Substitutions in a minibinder against a glyoxalase-family enzyme

The binder covered a patch of β-strands and adjoining loops on a catechol 2,3-dioxygenase-like lactoylglutathione lyase family enzyme. Aromatic and aliphatic side chains lay along the strands, alongside acidic residues and exposed backbone groups. All structures and binding outcomes here were predictions, with no laboratory measurement behind them.

Target sequence: MSTPQEDQGGATEVVKEPTTLLKLEVVVIPVADVDRALRFYQGLGWRLDADYEAGPKFRIVQLTPPGSACSIHLGRGLTPAAPGTAQGTYLVVSNIDQARADLISRGVEVSEVYHNVYDTGDQERVDGPAPDRRSYASFASFTDPDGNGWLLQEVKERQPGR

Starting 72-residue minibinder: SRLAAKLSLAMQNLVTMATRADSPEAEEPLRRQLKYIESLAQELKRRFGDLDAIEIYKHGQKVFREAVDRVR

Backbone model:
């Protein structure tokens, strides 16, 4: 784990180079009440990796969704973002009906399953899973106690490279 | 302040590195990150009297020790 900055500082764009691999590693989820948020995410079965508190102004909690290489950070003093403002983050599931039922069994309010159609000139949300149940096409949503939004997306088989 | 934001990000990075550490080779990068955190915390204390920054550094020491002990 060396710093890449000093060893390989070649010219940035004389020639197109292969794309450097990038991985989402950690996402900060802004919350107002760290203990309430911790209970919520731990109650979903997410693994608690770390919880360090250094006085009243700093706390960092790391949780990892089952099967994910990406983790979330909750806490105090981690981000200037207002609590509840994280939106548009996807959790991929292999069976959205089962994932929805599991979340509901854990006390989470989850939307009905829906899909999108485009036959009216724009995107339209329609109740129910995509009729053909193709991957990437069926969704549900929920929020944490601060209003941070999560989307479930059903993926049964992945596109190449995904 | 900018310096306090740097300390927060440095601690977030330390926790990420520590929880991903899977071999003794992680010790040197973790130690470097901890020394960086120490430097930020000492500067915040020196310039602003920020004792919360020193407490953050102390918890960074704990993060480091736990990770190193785990991968030894």
């Amino acid at each position: 784990m060396s710093t890449p900055q000093e060893d390989q500082g070649g010219a940035t764009e004389v020639v197109k180079e292969p794309t450097t691999l990038l991985k989402l590693e950690v996402v900060v989820i802004p919350v107002a009440d760290v203990d309430r948020a911790l209970r919520f995410y731990q109650g979903l079965g997410w693994r608690l990796d770390a919880d360090y508190e250094a006085g009243p102004k700093f706390r960092i909690v790391q949780l990892t969704p089952p099967g994910s290489a990406c983790s979330i950070h909750l806490g105090r003093g981690l981000t200037p973002a207002a609590p509840g403002t994280a939106q548009g983050t996807y959790l991929v599931v292999s069976n959205i009906d089962q994932a929805r039922a599991d979340l509901i069994s854990r006390g989470v309010e989850v939307s009905e399953v829906y899909h999108n159609v485009y036959d009216t000139g724009d995107q339209e949300r329609v109740d129910g899973p995509a009729p053909d149940r193709r991957s990437y096409a069926s969704f549900a949503s929920f929020t944490d106690p601060d209003g941070n939004g999560w989307l479930l997306q059903e993926v049964k088989e992945r596109q190449p490279g995904r | 302040s900018r310096l306090a934001a740097k300390l927060s990000l440095a601690m977030q990075n330390l926790v990420t590195m520590a929880t991903r550490a899977d071999s003794p080779e992680a010790e040197e990068p973790l130690r470097r990150q901890l020394k960086y955190i120490e430097s930020l915390a000492q500067e915040l204390k020196r310039r602003f009297g920020d004792l919360d920054a020193i407490e953050i550094y102390k918890h960074g020491q704990k993060v480091f020790r736990e990770a190193v002990d785990r991968v030894r």

On binder helix 1, Met11, Gln12, Val15 and Thr16 covered the target's Phe58, Ile60, Leu78 and Val26, while Ser8, Gln12, Thr19 and Arg20 supplied hydrogen bonds. Helix 3 ran beside the target segment from Tyr52 to Phe58. Each variant was made from and compared with the best design so far, called the parent.

R20Y/R32Q/E66W greatly reduced predicted binding. In the parent, binder Arg20 formed a salt bridge with target Glu25 and hydrogen-bonded to Ser71 and the backbones of Glu25 and Ala69. Binder Glu66 hydrogen-bonded to target Tyr52, while Arg32, on helix 2, had no steady contact. The variant could not be placed reliably. Losing the Arg20 network was a plausible cause, though not an isolated one.

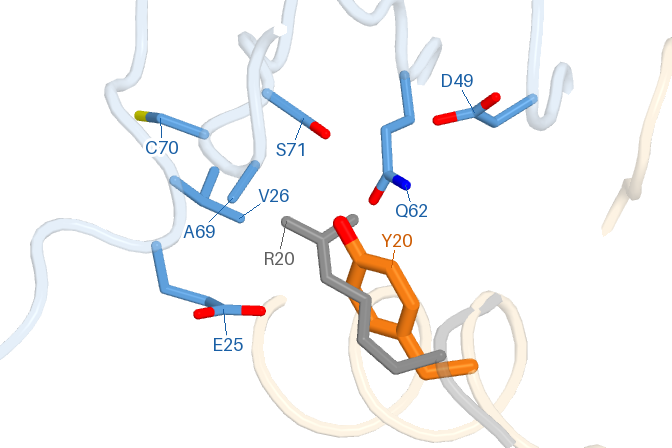
R20Y overlaid on the parent's pose near target Glu25, Ala69 and Ser71, with the old side chain gray, the new one orange and target residues blue. Here and below, any dashes link polar atoms that lie close in one sampled model; the description keeps to bonds found in a majority of the models.

With Q12L alone, predicted binding was sharply reduced. Binder Gln12 had rested against target Ile60 and Leu78 and hydrogen-bonded to the Leu78 backbone. Leucine offered similar bulk without the amide, and its failure to give a dependable pose suggested that nonpolar packing was not enough here.

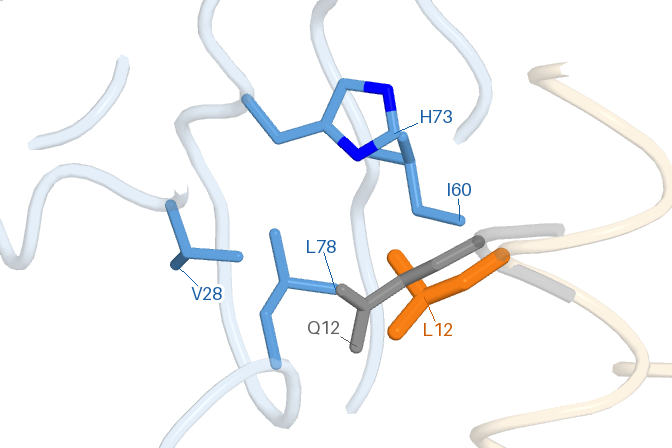
Q12L beside target Ile60, His73 and Leu78.

S8N reduced predicted binding. The binder's Ser8 had hydrogen-bonded to the backbone of Gly77 in a target loop, and the variant's placement was uncertain. Asparagine was also capable of hydrogen bonding, so its larger size or different geometry may have suited this close approach less well.

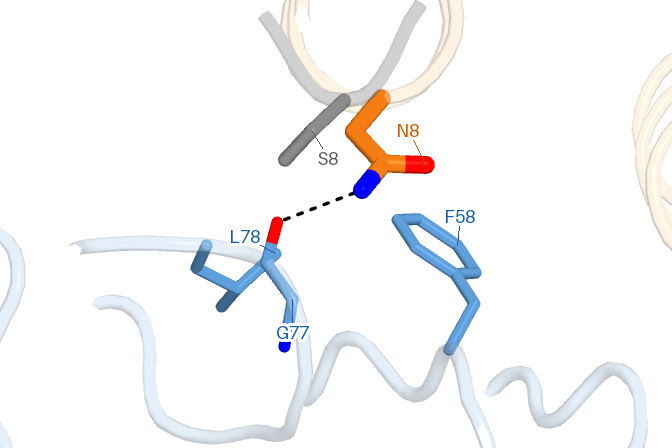
S8N near target Phe58, Gly77 and Leu78.

For Q12Y/T16N/E66Y, predicted binding was greatly reduced. The substitutions replaced the binder's amide at target Leu78, its threonine against Val26 and its carboxylate at Tyr52. No trustworthy pose emerged, so new contacts could not be assigned, although the result agreed with the earlier sensitivity of position 12.

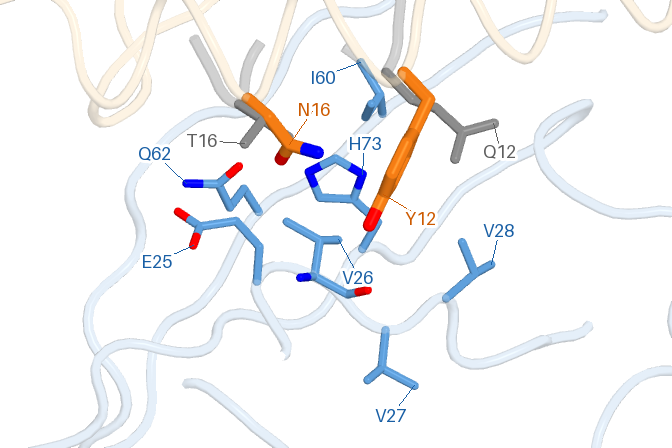
Q12Y and T16N overlaid on the parent's pose near target Val26, Ile60 and His73.

Q12D/E55A/I56V also left predicted binding much reduced, with no reliable placement. On helix 3, binder Glu55 had touched target Ala54, and Ile56 had lain against Ala54 and Phe58. Every substitution shortened a contacting side chain. Aspartate at position 12 also lacked glutamine's hydrogen-bond donor, a possible problem beside the target's Leu78 backbone.

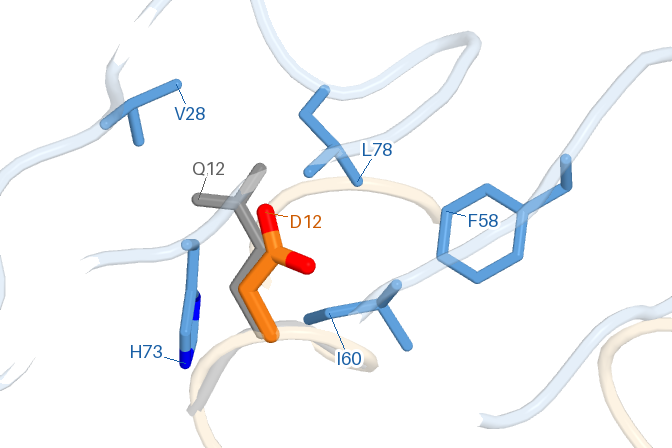
Q12D overlaid on the parent's pose near target Phe58, Ile60 and Leu78.

Predicted binding was strongly reduced by Q12W/T16M/R20I. These changes put hydrophobic side chains where polar ones on helix 1 had met target Leu78, Val26 and Glu25, and the binder's position became uncertain. Added hydrophobic surface apparently did not make up for removing hydrogen-bonding groups and the salt-bridging arginine.

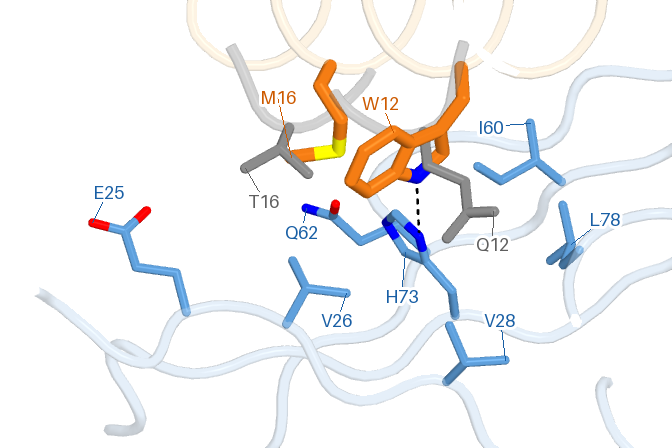
Q12W and T16M near target Val26, Ile60, His73 and Leu78.

E55R left predicted binding essentially unchanged. Binder Glu55 had packed against target Ala54, whereas arginine only grazed Ala54 and Gly55. Tolerance of a charge reversal suggested that this side chain contributed little. The parent was kept.

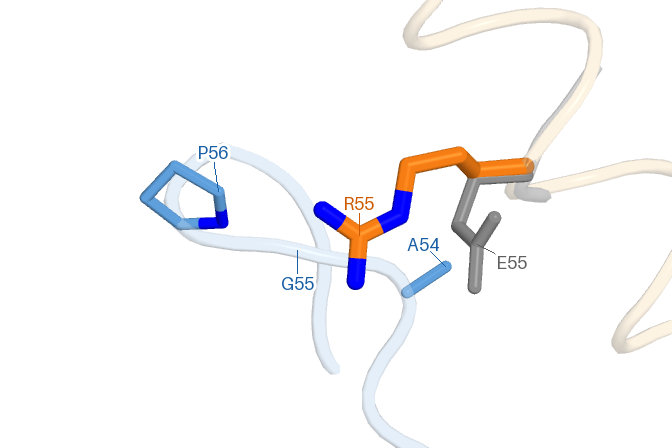
E55R beside target Ala54, Gly55 and Pro56.

A26K improved predicted binding and was carried forward in the new parent. Neither alanine nor lysine at this helix 2 position made steady contact with the target. Elsewhere, binder Thr16 gained packing against target Glu25. The effect may have been indirect, but the contacts did not explain how it arose.

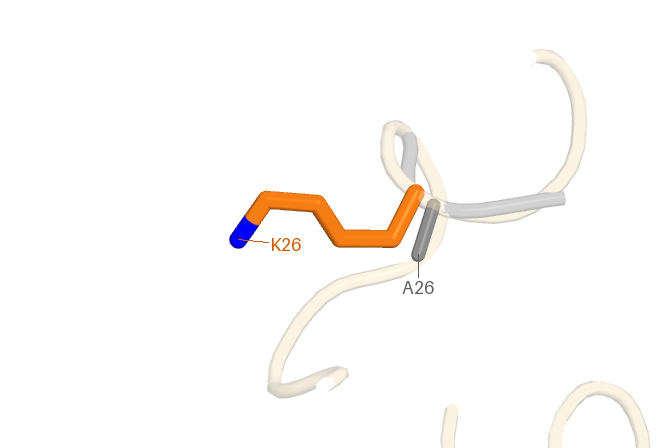
A26K on the binder, with no target residue close enough to be drawn.

Against this parent, Q12V/V15Y/V63I greatly reduced predicted binding. Binder Val15 had rested on target Ile60, and Val63 on Tyr52. Larger side chains might have crowded those sites, while valine at position 12 could not reproduce glutamine's hydrogen bond. With the changes combined and no credible pose, these explanations remained inseparable.

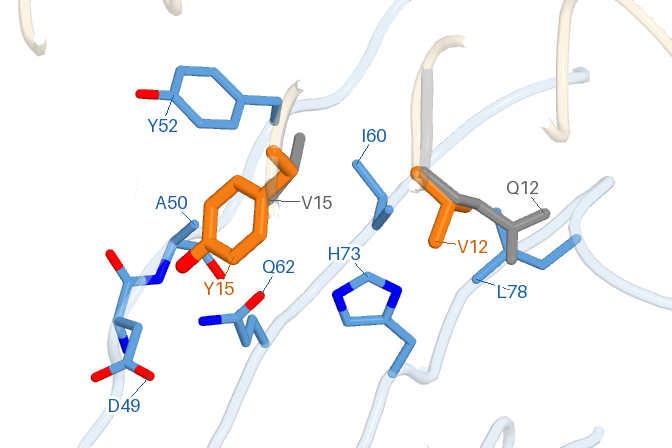
Q12V and V15Y overlaid on the parent's pose near target Tyr52, Ile60 and Leu78.

T16H/E55K/E66Q gave reduced predicted binding and an uncertain pose. Binder Thr16 had fitted against target Glu25 and Val26, where a histidine ring may have been too large. Neutralizing Glu66 could also have weakened its hydrogen bond to target Tyr52. Position 55 seemed a less likely cause, having already tolerated a positive charge.

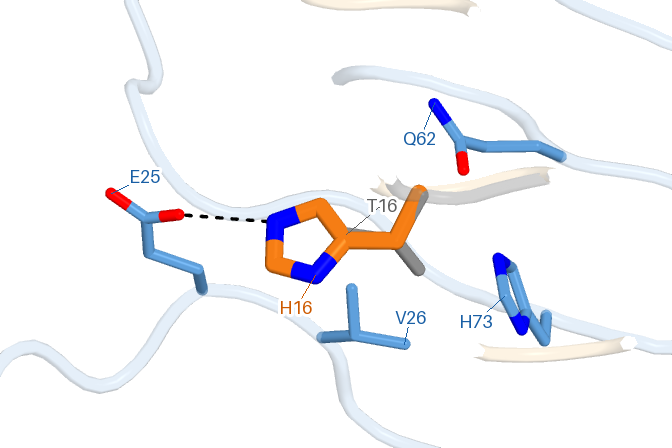
T16H near target Glu25, Val26, Gln62 and His73.

The single substitution I56T sharply reduced predicted binding. Binder Ile56 had provided nonpolar packing against target Ala54 and Phe58. With the smaller, more polar threonine, no convincing complex was obtained, suggesting that this hydrophobic contact helped anchor helix 3.

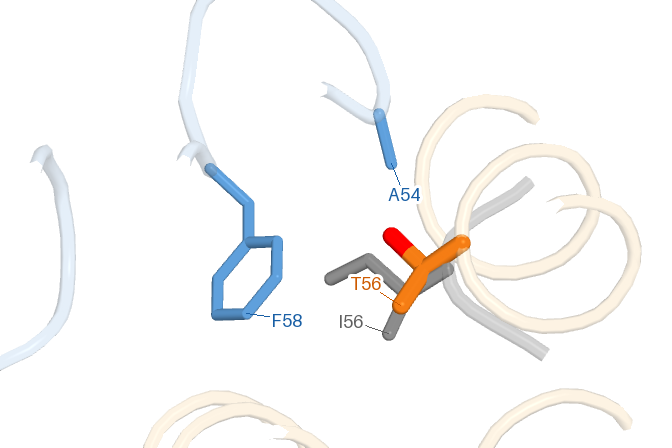
I56T beside target Ala54 and Phe58.

After V71I, predicted binding was about the same. Neither side chain, near the end of binder helix 3, made steady contact with the target, so the extra carbon presumably added nothing to the interface. The substitution was not retained.

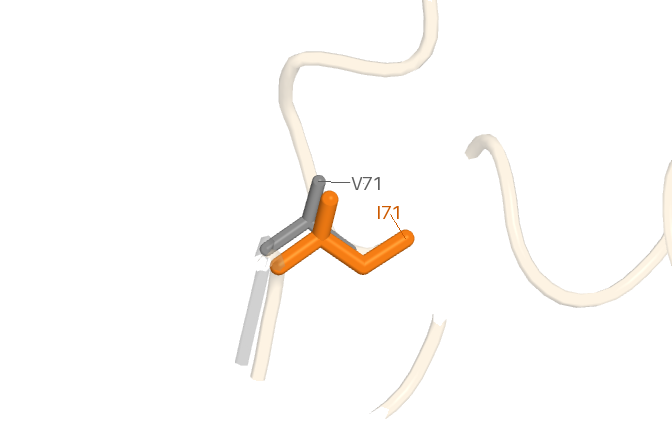
V71I on the binder, with no target residue within drawing distance.

M11F/Q12E/R20E greatly reduced predicted binding and left the pose unresolved. Binder Met11 had packed against target Phe58, and Gln12 had bonded to the Leu78 backbone. Glutamate at position 20 would have faced target Glu25 with a like charge in place of a salt bridge. Repulsion was plausible, but the lost Gln12 amide could have mattered as much.

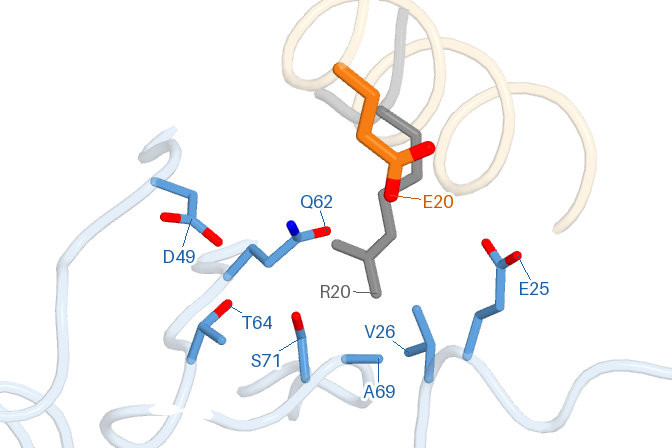
R20E near target Glu25, Asp49, Ala69 and Ser71.

With A4K/E55A/H59V, predicted binding was greatly improved, and all three substitutions joined A26K in the parent. Binder His59 had contacted target Glu53 and Ala54 and hydrogen-bonded to the Glu53 backbone. Val59 gave up that bond and sat against Tyr52 and Ala54. Binder Ala55 only brushed Ala54, position 4 had no steady contact before or after, and Gln12 lost its packing on target Ile60. A compact hydrophobic side chain beside the tyrosine ring was an attractive explanation, but H59V was never tested alone.

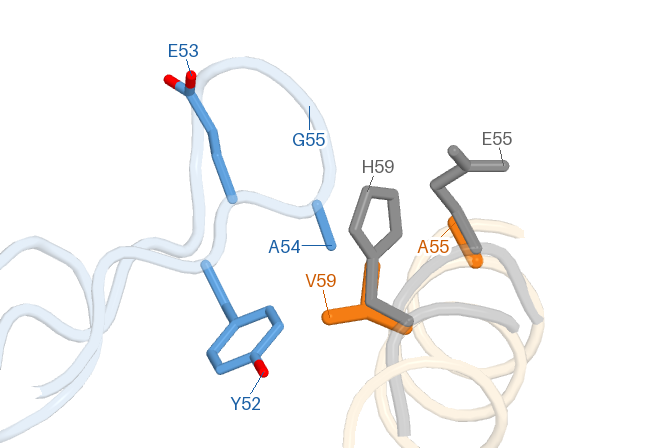
H59V and E55A beside target Tyr52, Glu53, Ala54 and Gly55.

M11F/Q12N/K62R strongly reduced predicted binding relative to the new parent. Binder Phe11 reached target Ile60 as well as Phe58, and Arg62 lay against Tyr52 as lysine had. The shorter Asn12 touched Ile60 but lost both the packing and the backbone hydrogen bond at Leu78, while binder Thr16 lost contact with Val26. This suggested that the amide needed glutamine's reach.

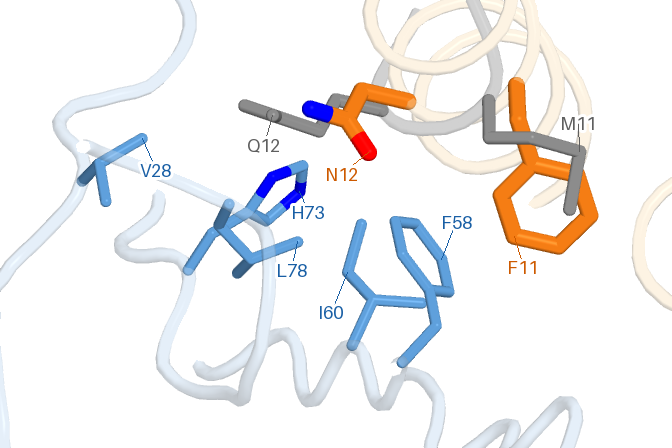
Q12N and M11F near target Phe58, Ile60 and Leu78.

Predicted binding was also much reduced for Q12I/R20N/I56V. Binder Ile12 packed against target Ile60, His73 and Leu78 without the backbone hydrogen bond. Asn20 hydrogen-bonded to Glu25 but lacked arginine's salt bridge and its bonds to Ala69 and Ser71. Binder Val56 kept Phe58 and lost Ala54. New packing, including that of binder Asp52 on target Lys57, apparently did not offset these losses.

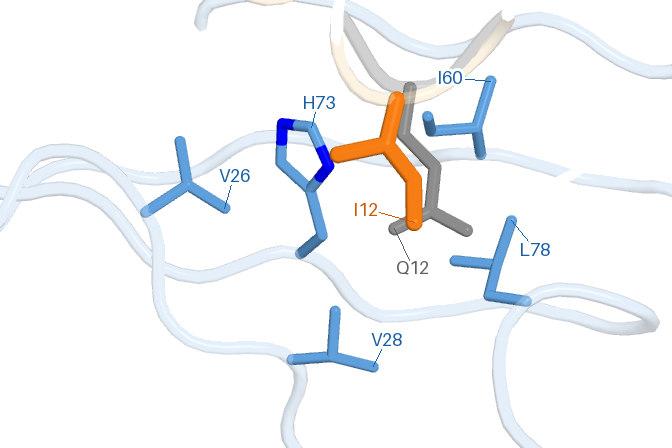
Q12I among target Val26, Val28, Ile60, His73 and Leu78.

M11F/K35E/L51D reduced predicted binding. Binder Phe11 again added target Ile60 to its Phe58 contact, and Gln12 regained Ile60, but the salt bridge from binder Asp52 to target Lys57 disappeared. Positions 35 and 51, on helices 2 and 3, had no steady target contact in either design. A new acidic neighbor may have disturbed Asp52, though no substitution could be singled out.

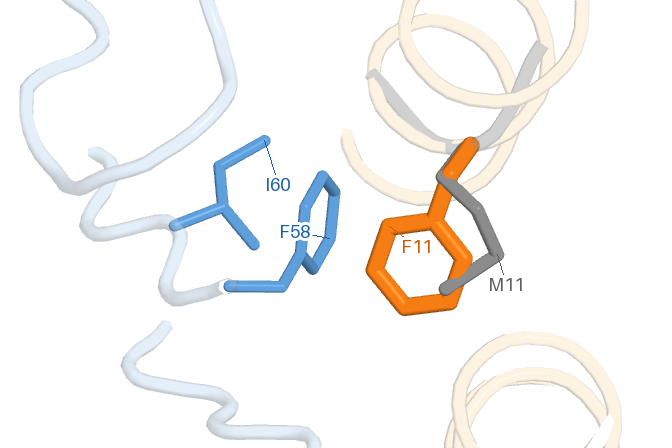
M11F beside target Phe58 and Ile60.

The best design overall carried A4K/A26K/E55A/H59V. Its predicted binding was greatly improved over the start, and its interface was modelled with confidence.

Final sequence: SRLKAKLSLAMQNLVTMATRADSPEKEEPLRRQLKYIESLAQELKRRFGDLDAIAIYKVGQKVFREAVDRVR

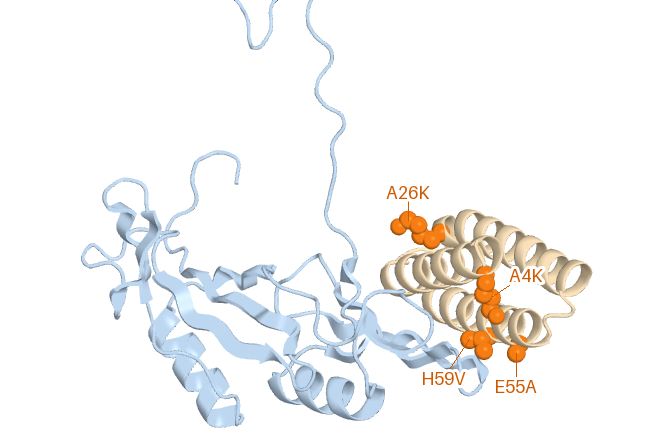
The whole final complex, with the target pale blue, the binder pale orange and the side chains changed by A4K/A26K/E55A/H59V as orange spheres.

On binder helix 1, the predictions favored polar side chains of particular lengths: a small Ser8 for the target's Gly77 backbone, Gln12 for the Leu78 backbone, and a long, positive Arg20 for Glu25, Ala69 and Ser71. Single substitutions supported Ser8 and Gln12, whereas Arg20 was changed only in combinations. Between them, Met11, Val15 and Thr16 covered target Phe58, Ile60 and Val26, and the untested Thr19 hydrogen-bonded to Gln62.

On helix 3, the predictions favored hydrophobic Ile56 against target Ala54 and Phe58 and, less certainly, a compact Val59 against Tyr52 and Ala54. Binder Lys62, Val63 and Glu66 also engaged Tyr52, and Asp52 paired with target Lys57. Position 55 was permissive, and Lys26 helped without a steady target contact. The changes to avoid were replacing Gln12, lengthening Ser8 to asparagine, making position 56 smaller and polar, and probably removing the positive charge at position 20. Extra packing did not rescue predicted binding in variants that lost the hydrogen bond to the target's Leu78 backbone.